Nanobody design against a bacterial FeoA-like protein

The target is a bacterial ferrous iron transporter FeoA-like domain-containing protein.

Target sequence: MFGFFRKTKTKQCDRNSLFGAEINKAYTIKSIDDGDKEMVHFLNTLGCYAGESITVVSVLSDTFVISIKDARYSIDSDLAKTVLLN

Starting nanobody, numbered sequentially along the chain: QVQLVESGGGLVQAGGSLRLSCAASGRKFPFLLMGWYRQAPGKQRELVAAITKDGSTYYGDFVKGRFTISRGNAKNTVYLQMNSLSVEDTAVYYCAASRASPEDISLVPERAYMYWGQGTQVTVSS

Predicted starting complex, target first:
Amino acid sequence: MFGFFRKTKTKQCDRNSLFGAEINKAYTIKSIDDGDKEMVHFLNTLGCYAGESITVVSVLSDTFVISIKDARYSIDSDLAKTVLLN
Amino acid sequence: QVQLVESGGGLVQAGGSLRLSCAASGRKFPFLLMGWYRQAPGKQRELVAAITKDGSTYYGDFVKGRFTISRGNAKNTVYLQMNSLSVEDTAVYYCAASRASPEDISLVPERAYMYWGQGTQVTVSS
């Protein structure tokens, strides 16, 4: 009975992505979810690939401001969900 | 599946005006960045104008106040009003859109736009 309650948590944030990242904390990109190869290629052109450092600078509504390779971009939340973190 | 469709191109006399339109389908949420590019025969494709979701605009130096980019009531529609056209404005005009917007939209390389239209021909006769 006791251990049963310890395992109750939501799985909405089981994927460790930019969507759930702490603001102003640097993370290392683990991978990009490759369900949409066009989207992966686009994120790669911004400098988002495995091993790179990335930080969420701010979040307003559905827009994430990220810092990658010393440049800032606004991206939508669906793109943020595709960037998986270590 | 996102598609961008340009319209409003055609033949116009020098000094005349045209209004280009671009409508996006396949996405309900606004693009963070939309823009117009052009390519004349034998030349590299160049930025004409860009506009962010928040309404900030940037224009290529050759525009010199003659063109105006705007977003329509539909969030993924963009327009280019072109006035005082000259023969040098003859080109294929492409609509482009992105789900990301850099802090300085003048510095985004064209490869960072995710989606491109097929283009519309603008021909300016003397």

All structures and effects on binding described here are computed predictions, not laboratory measurements.

Round 1 makes the edit R99I in the binder's CDR3, where Arg99 lies against target Met39, Asp76 and Leu79 and forms a salt bridge with Asp76. The modelled interaction gets weaker than in the starting design, which remains the parent, the best design so far and the base for further edits. Ile99 touches target Phe42 and Leu79 but cannot pair with an aspartate, so the nonpolar contact probably fails to make up for the lost charge.

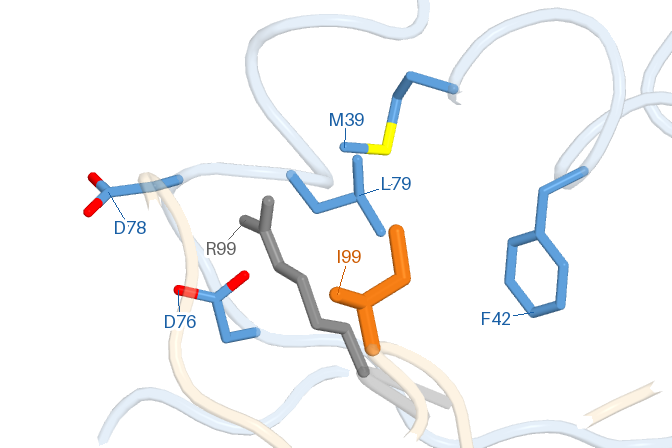
R99I with target Met39, Phe42, Asp76, Asp78 and Leu79, showing the old side chain in gray, the new one in orange and target residues in blue. Here and below, any dashes link polar atoms that lie close in one sampled model; the text follows the consensus of the predictions, so the two can differ.

Round 2 tries R99E, reversing the charge of the arginine that pairs with target Asp76. The edit is computed to be strongly unfavorable and is dropped. The binder can no longer be placed reliably on the target. Repulsion between the glutamate and target Asp76 and Asp78 is a plausible cause.

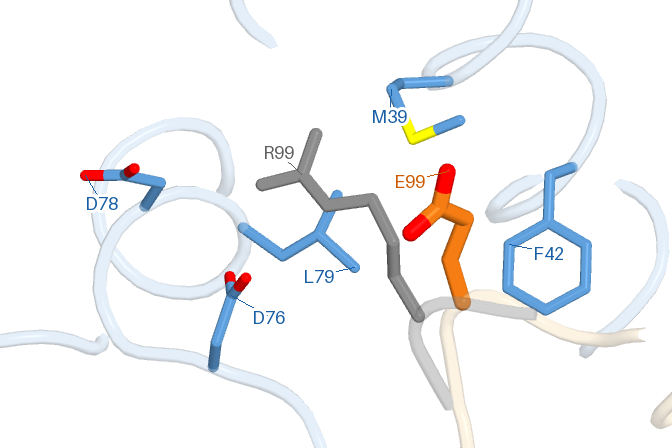
R99E beside target Met39, Phe42, Asp76, Asp78 and Leu79.

In round 3, R99W puts a large aromatic ring where the arginine meets target Met39, Asp76 and Leu79. This is predicted to diminish binding greatly, and the parent stands. Trp99 still touches Met39 and Leu79 but loses Asp76, again suggesting that hydrophobic bulk is a poor substitute for a positive charge here.

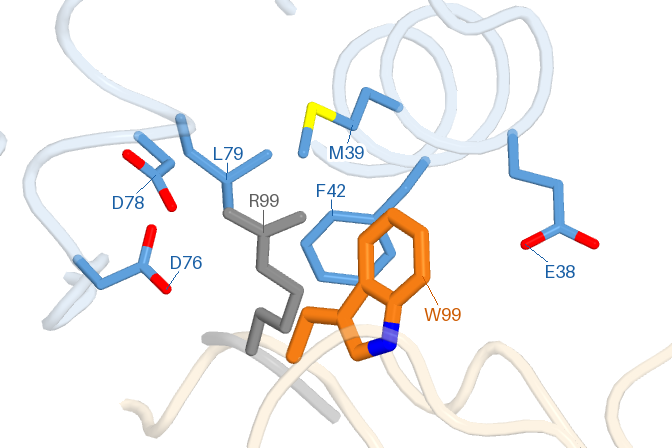
R99W with target Glu38, Met39, Phe42, Asp76, Asp78 and Leu79.

Round 4 combines R99N/R111K/M114L in CDR3. In the parent, Arg99 pairs with target Asp76, Arg111 grazes target Thr45 and Met114 rests on target Phe42. The modelled interaction gets much weaker, so none of the edits is kept. No dependable binding arrangement emerges. Losing the charge at position 99 fits the earlier results, though the other edits may contribute.

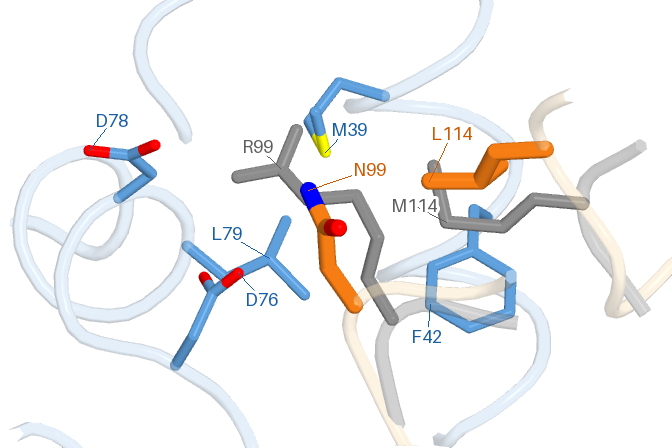
R99N/M114L near target Met39, Phe42, Asp76, Asp78 and Leu79.

Round 5 tests L32N/S101L/E103Q. Leu32 in CDR1 covers target Ser74 and Ile75, while binder Ser101 and Glu103 make backbone hydrogen bonds to Ser74 and Arg72 on the same target strand. The set is computed to be unfavorable and is discarded. The backbone bonds survive, but Asn32 only brushes the strand. Loss of the leucine's nonpolar contact is a likely reason, although it is not tested alone.

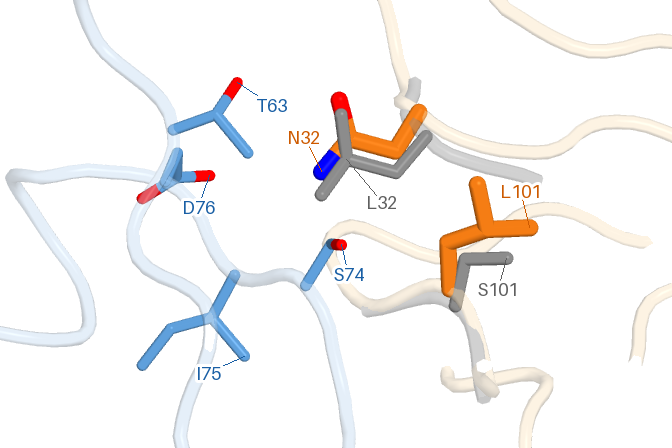
L32N/S101L alongside target Thr63, Ser74, Ile75 and Asp76.

Round 6 introduces K28T/R99K/R111W. Lys28 in CDR1 has no lasting contact with the target, Arg99 pairs with target Asp76, and Arg111 only just reaches target Thr45. Together the edits are predicted to boost binding, and this design becomes the parent.

Thr28 hydrogen bonds to target Asp78. Lys99 keeps the contacts with target Met39 and Leu79, forms salt bridges with Asp76 and Asp78, and adds a backbone hydrogen bond to Asp76. Trp111 lies across target Phe42, Thr45 and Leu46, a largely nonpolar helical surface that should suit an indole ring. These gains apparently outweigh the losses, which include binder Arg27's salt bridge to target Asp76, but no single edit can be credited.

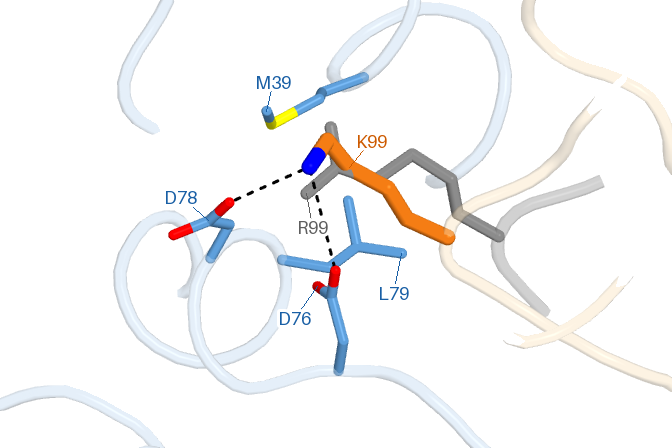
R99K among target Met39, Asp76, Asp78 and Leu79.

Round 7 applies F29E/S101I. Phe29 in CDR1 touches target Asp62, Ser77 and Asp78, and binder Ser101 bonds through its backbone to target Ser74. The modelled interaction gets stronger, and both edits pass into the parent. Glu29 makes no persistent contact and Ile101 keeps the same backbone bond, so their own contacts do not explain the gain. The effect may be indirect, since binder Arg27 now forms salt bridges with target Asp76 and Asp78, and binder Pro102 settles against target Tyr73.

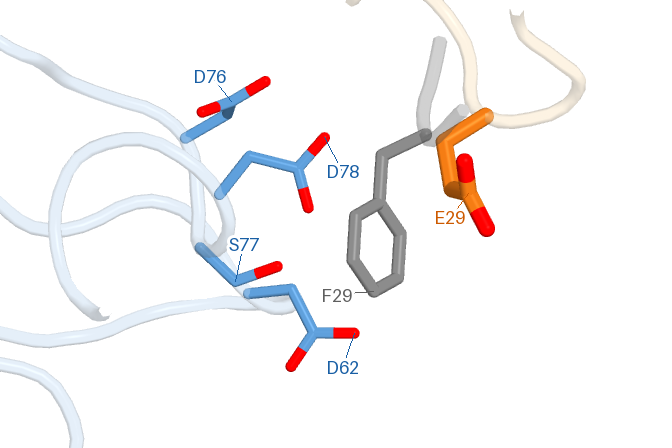
F29E with target Asp62, Asp76, Ser77 and Asp78.

Round 8 makes R27H/S98A/A100V. Binder Arg27 pairs with target Asp76 and Asp78, Ser98 skims target Phe42, and Ala100 sits against target Phe42 and Ile75. The combination is predicted to diminish binding and is not kept. His27 hardly reaches Asp76, Ala98 has no stable contact, and Val100 adds target Tyr73. Binder Lys99 also loses its backbone bond to Asp76 and its salt bridge to Asp78, so poorer pairing with this acidic patch is the likely cost.

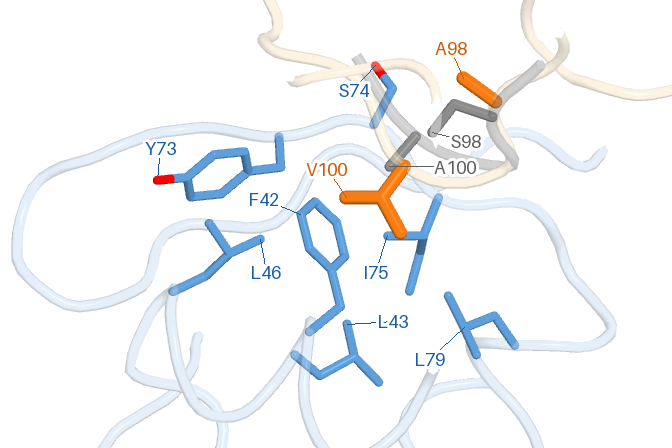
S98A/A100V near target Phe42, Leu46, Tyr73, Ile75 and Leu79.

Round 9 is the single edit E103L. Glu103 lies against target Val65, Arg72 and Tyr73, with a backbone bond to Arg72 and a hydrogen bond to Ser74. The change is computed to be favorable and joins the parent. Leu103 gives up the Ser74 bond but keeps the rest, and neighboring binder Asp104 gains a salt bridge with Arg72. Leucine probably suits this surface of valine, aromatic ring and arginine stem better, and removing the glutamate may free Arg72 to pair with Asp104.

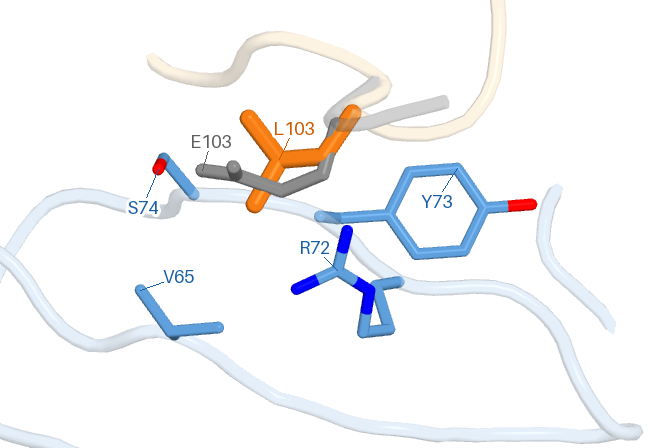
E103L against target Val65, Arg72, Tyr73 and Ser74.

Round 10 tries I101S/D104K. Ile101 makes the backbone bond to target Ser74, while Asp104 holds target Arg72 by a salt bridge and a hydrogen bond to its backbone. The modelled interaction gets far weaker, leaving the parent unchanged. Ser101 keeps its bond, but Lys104 finds no regular partner, and binder Leu103 loses its backbone bond to Arg72. A positive charge next to that arginine probably loosens this stretch of CDR3, though losing the isoleucine may also matter.

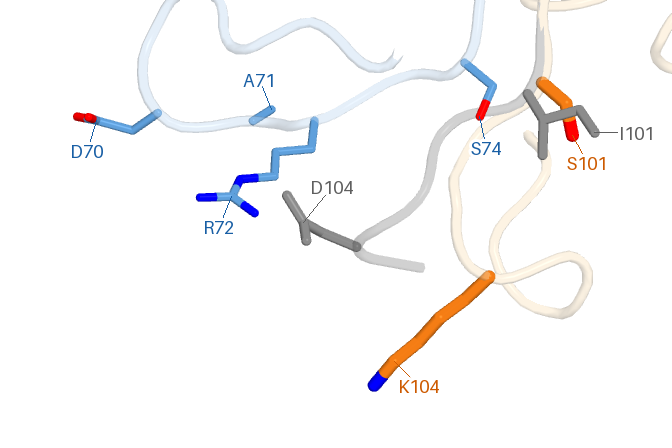
I101S/D104K with target Asp70, Ala71, Arg72 and Ser74.

Round 11 restores starting residues with K99R/L103E/W111R. In the parent, Lys99 pairs with target Asp78, Leu103 contacts target Val65, Arg72 and Tyr73, and Trp111 covers target Phe42, Thr45 and Leu46. The reversal is predicted to diminish binding sharply and is rejected. Arg99 forms a salt bridge with target Asp76, but Glu103 retains only its backbone bond and Arg111 merely grazes the helix. Lost nonpolar contact at positions 103 and 111 plausibly explains much of the drop.

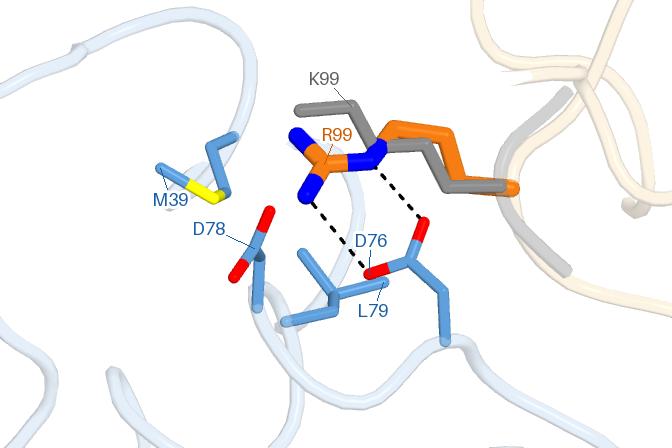
K99R beside target Met39, Asp76, Asp78 and Leu79.

Round 12, K99N/L103V/W111R, changes the same binder residues, which face target Asp78, Val65 and the Phe42 helix respectively. It is computed to be highly unfavorable, and the parent is retained. Asn99 hydrogen bonds to target Asp76 but forms no salt bridge, Val103 falls short of Val65, and Arg111 makes only glancing contact with Phe42. Binder Asp104 also lets go of target Arg72, so the penalty is probably spread across the interface.

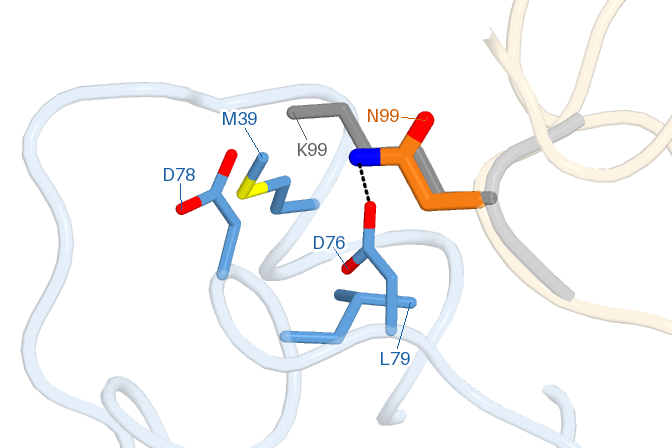
K99N with target Met39, Asp76, Asp78 and Leu79.

Round 13 tests R27H/K99V/P102Y. Arg27 and Lys99 supply the salt bridges to the target's Asp76 and Asp78 patch, and Pro102 leans on target Tyr73. The modelled interaction weakens greatly, and the edits are dropped. Tyr102 still meets Tyr73 and Val99 keeps the backbone bond to Asp76, but His27 only skims the aspartates. The loss of salt bridges to this patch seems the main cause.

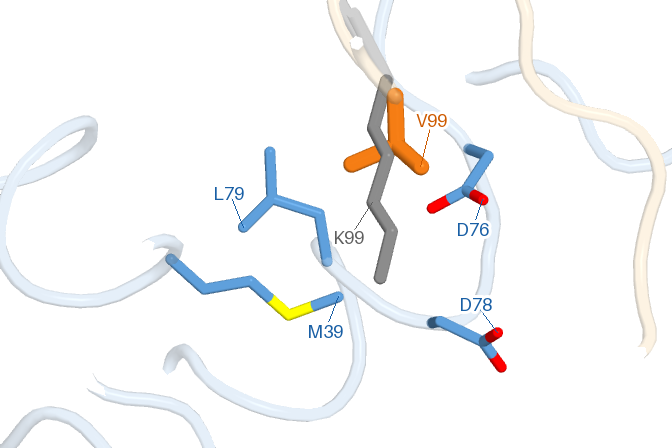
K99V near target Met39, Asp76, Asp78 and Leu79.

In round 14, K99N/W111K replaces the lysine paired with target Asp78 and the tryptophan lying on target Phe42, Thr45 and Leu46. Predicted binding is much diminished, so the parent stays. Asn99 again hydrogen bonds to target Asp76 without a salt bridge, and Lys111 scarcely reaches Phe42. Because binder Leu103 is left intact here, the result suggests that losing the charge and the aromatic ring is enough for a large penalty.

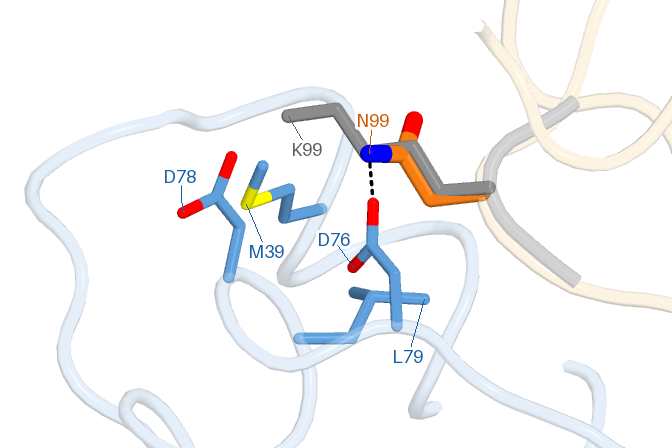
K99N among target Met39, Asp76, Asp78 and Leu79.

Round 15 makes A100F/L103M. The small Ala100 fits against target Phe42 and Ile75, and Leu103 against target Val65, Arg72 and Tyr73. The pair is computed to be very unfavorable and is set aside. Phe100 reaches target Phe42, Leu46 and Tyr73, and Met103 adds target Ser74, so the new contacts alone do not explain the result. Crowding by the phenyl ring is possible, since binder Trp111 loses target Thr45 and binder Met114 loses target Leu79.

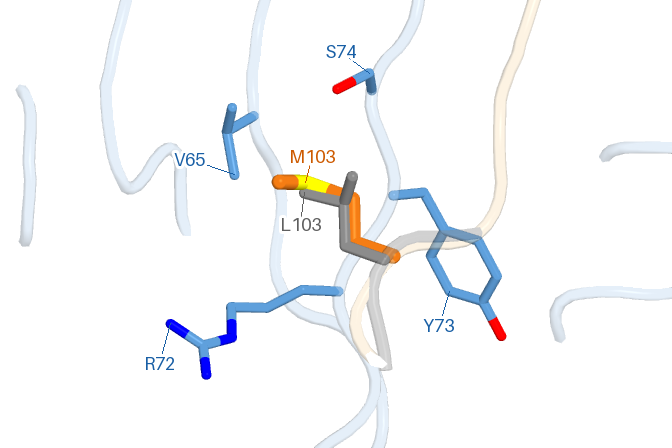
L103M with target Val65, Arg72, Tyr73 and Ser74.

Round 16 applies K99F/D104E to the residues that form salt bridges with target Asp78 and Arg72, respectively. The modelled interaction becomes much weaker, and neither edit is carried forward. Phe99 touches target Met39 and Asp76 but offers no charge, while Glu104 makes only faint contact with target Asp70, Ala71 and Arg72. Both losses probably count, and the glutamate's failure to pair hints that length matters as well as charge at position 104.

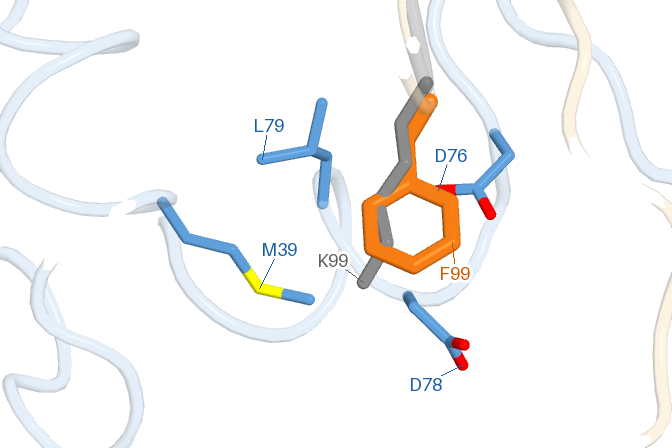
K99F beside target Met39, Asp76, Asp78 and Leu79.

Round 17 introduces A100Y/L103W/A112K. Ala100 contacts target Phe42 and Ile75, Leu103 contacts target Val65, Arg72 and Tyr73, and Ala112 lightly brushes Phe42. These edits are predicted to diminish binding severely and are discarded. The binder's placement is too uncertain to assign contacts. Each edit enlarges a side chain close to the target, so steric crowding is a reasonable guess.

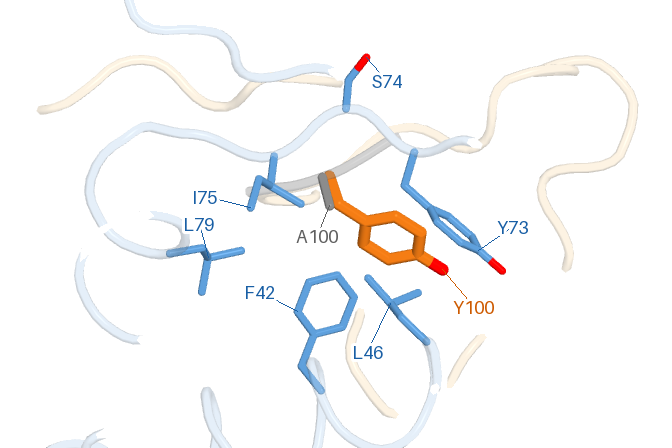
A100Y with target Phe42, Leu46, Tyr73, Ser74, Ile75 and Leu79.

Round 18 tries L32R/P102F/M114V. Leu32 lies along target Ser74, Ile75 and Asp76, Pro102 meets target Tyr73, and Met114 touches target Met39, Phe42 and Leu79. The set is computed to be strongly unfavorable, and the parent is kept. With no trustworthy model of the complex, the cause is unclear, though each edit could disturb an existing nonpolar fit.

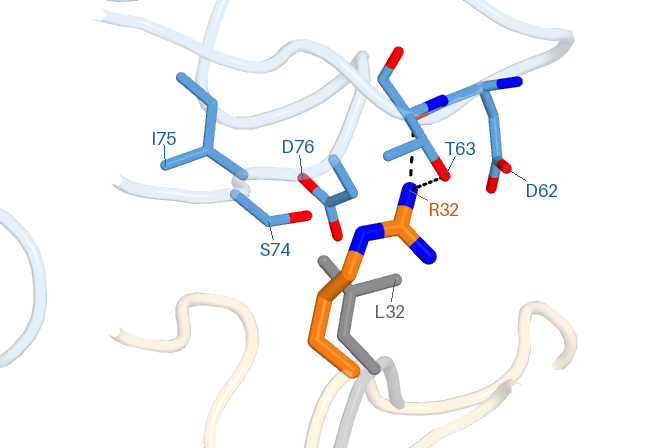
L32R near target Asp62, Thr63, Ser74, Ile75 and Asp76.

Round 19 tests L103V alone, shortening the leucine that lies against target Val65, Arg72 and Tyr73. The modelled interaction gets weaker, so leucine stays. Val103 keeps the backbone bond and touches target Arg72, Tyr73 and Ser74, but it misses Val65, and binder Asp104 loses its hydrogen bond and salt bridge to Arg72. Round 12 shows the same losses, which suggests that leucine both fills this site and helps position its neighbor.

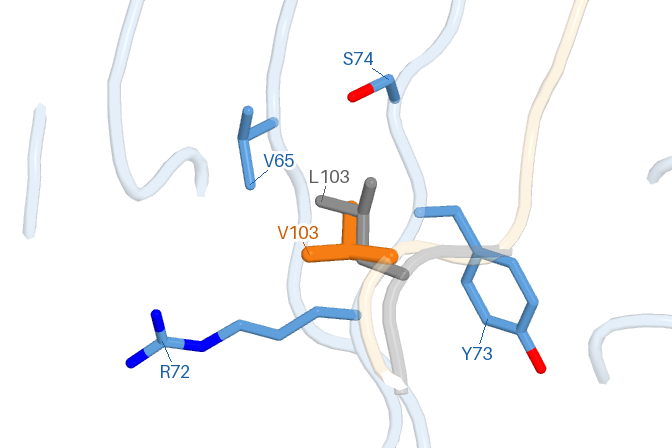
L103V against target Val65, Arg72, Tyr73 and Ser74.

The best design overall is the parent from round 9. It carries K28T/F29E/R99K/S101I/E103L/R111W, its interface is modelled with confidence, and its predicted binding is far stronger than that of the starting nanobody.

Final sequence: QVQLVESGGGLVQAGGSLRLSCAASGRTEPFLLMGWYRQAPGKQRELVAAITKDGSTYYGDFVKGRFTISRGNAKNTVYLQMNSLSVEDTAVYYCAASKAIPLDISLVPEWAYMYWGQGTQVTVSS

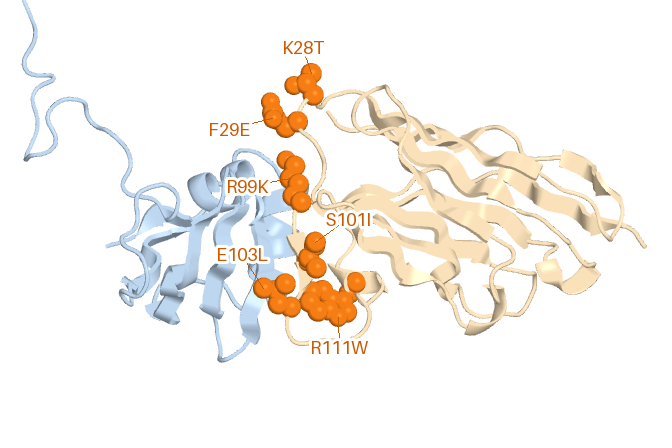
The whole final complex, with the target in pale blue, the binder in pale orange and side chains that differ from the start as orange spheres.

The predictions favor a binder that runs CDR3 along the target's strand, with backbone hydrogen bonds from positions 99, 101 and 103 to target Asp76, Ser74 and Arg72, and complementary charges at either end. Target Asp76 and Asp78 are best met by long, positive side chains, here binder Arg27 and Lys99. Target Arg72 is best met by a short acidic one, binder Asp104.

Around that strand, the predictions favor nonpolar side chains of fitting size. Binder Leu103, which reaches target Val65, does better than glutamate or valine in single edits. The other preferences rest on combined edits and are less certain: a broad aromatic at 111 over target Phe42, Thr45 and Leu46, a small alanine at 100, leucine at 32 along the strand, proline at 102 against target Tyr73, and methionine at 114 against target Met39, Phe42 and Leu79. Binder Glu29 and Ile101 help as a pair, possibly indirectly.

The predictions argue against a neutral or acidic residue at binder position 99. On the evidence of combined edits, they also disfavor histidine at 27, polar residues at 32, large rings at 100, lysine or glutamate at 104, and arginine or lysine in place of Trp111.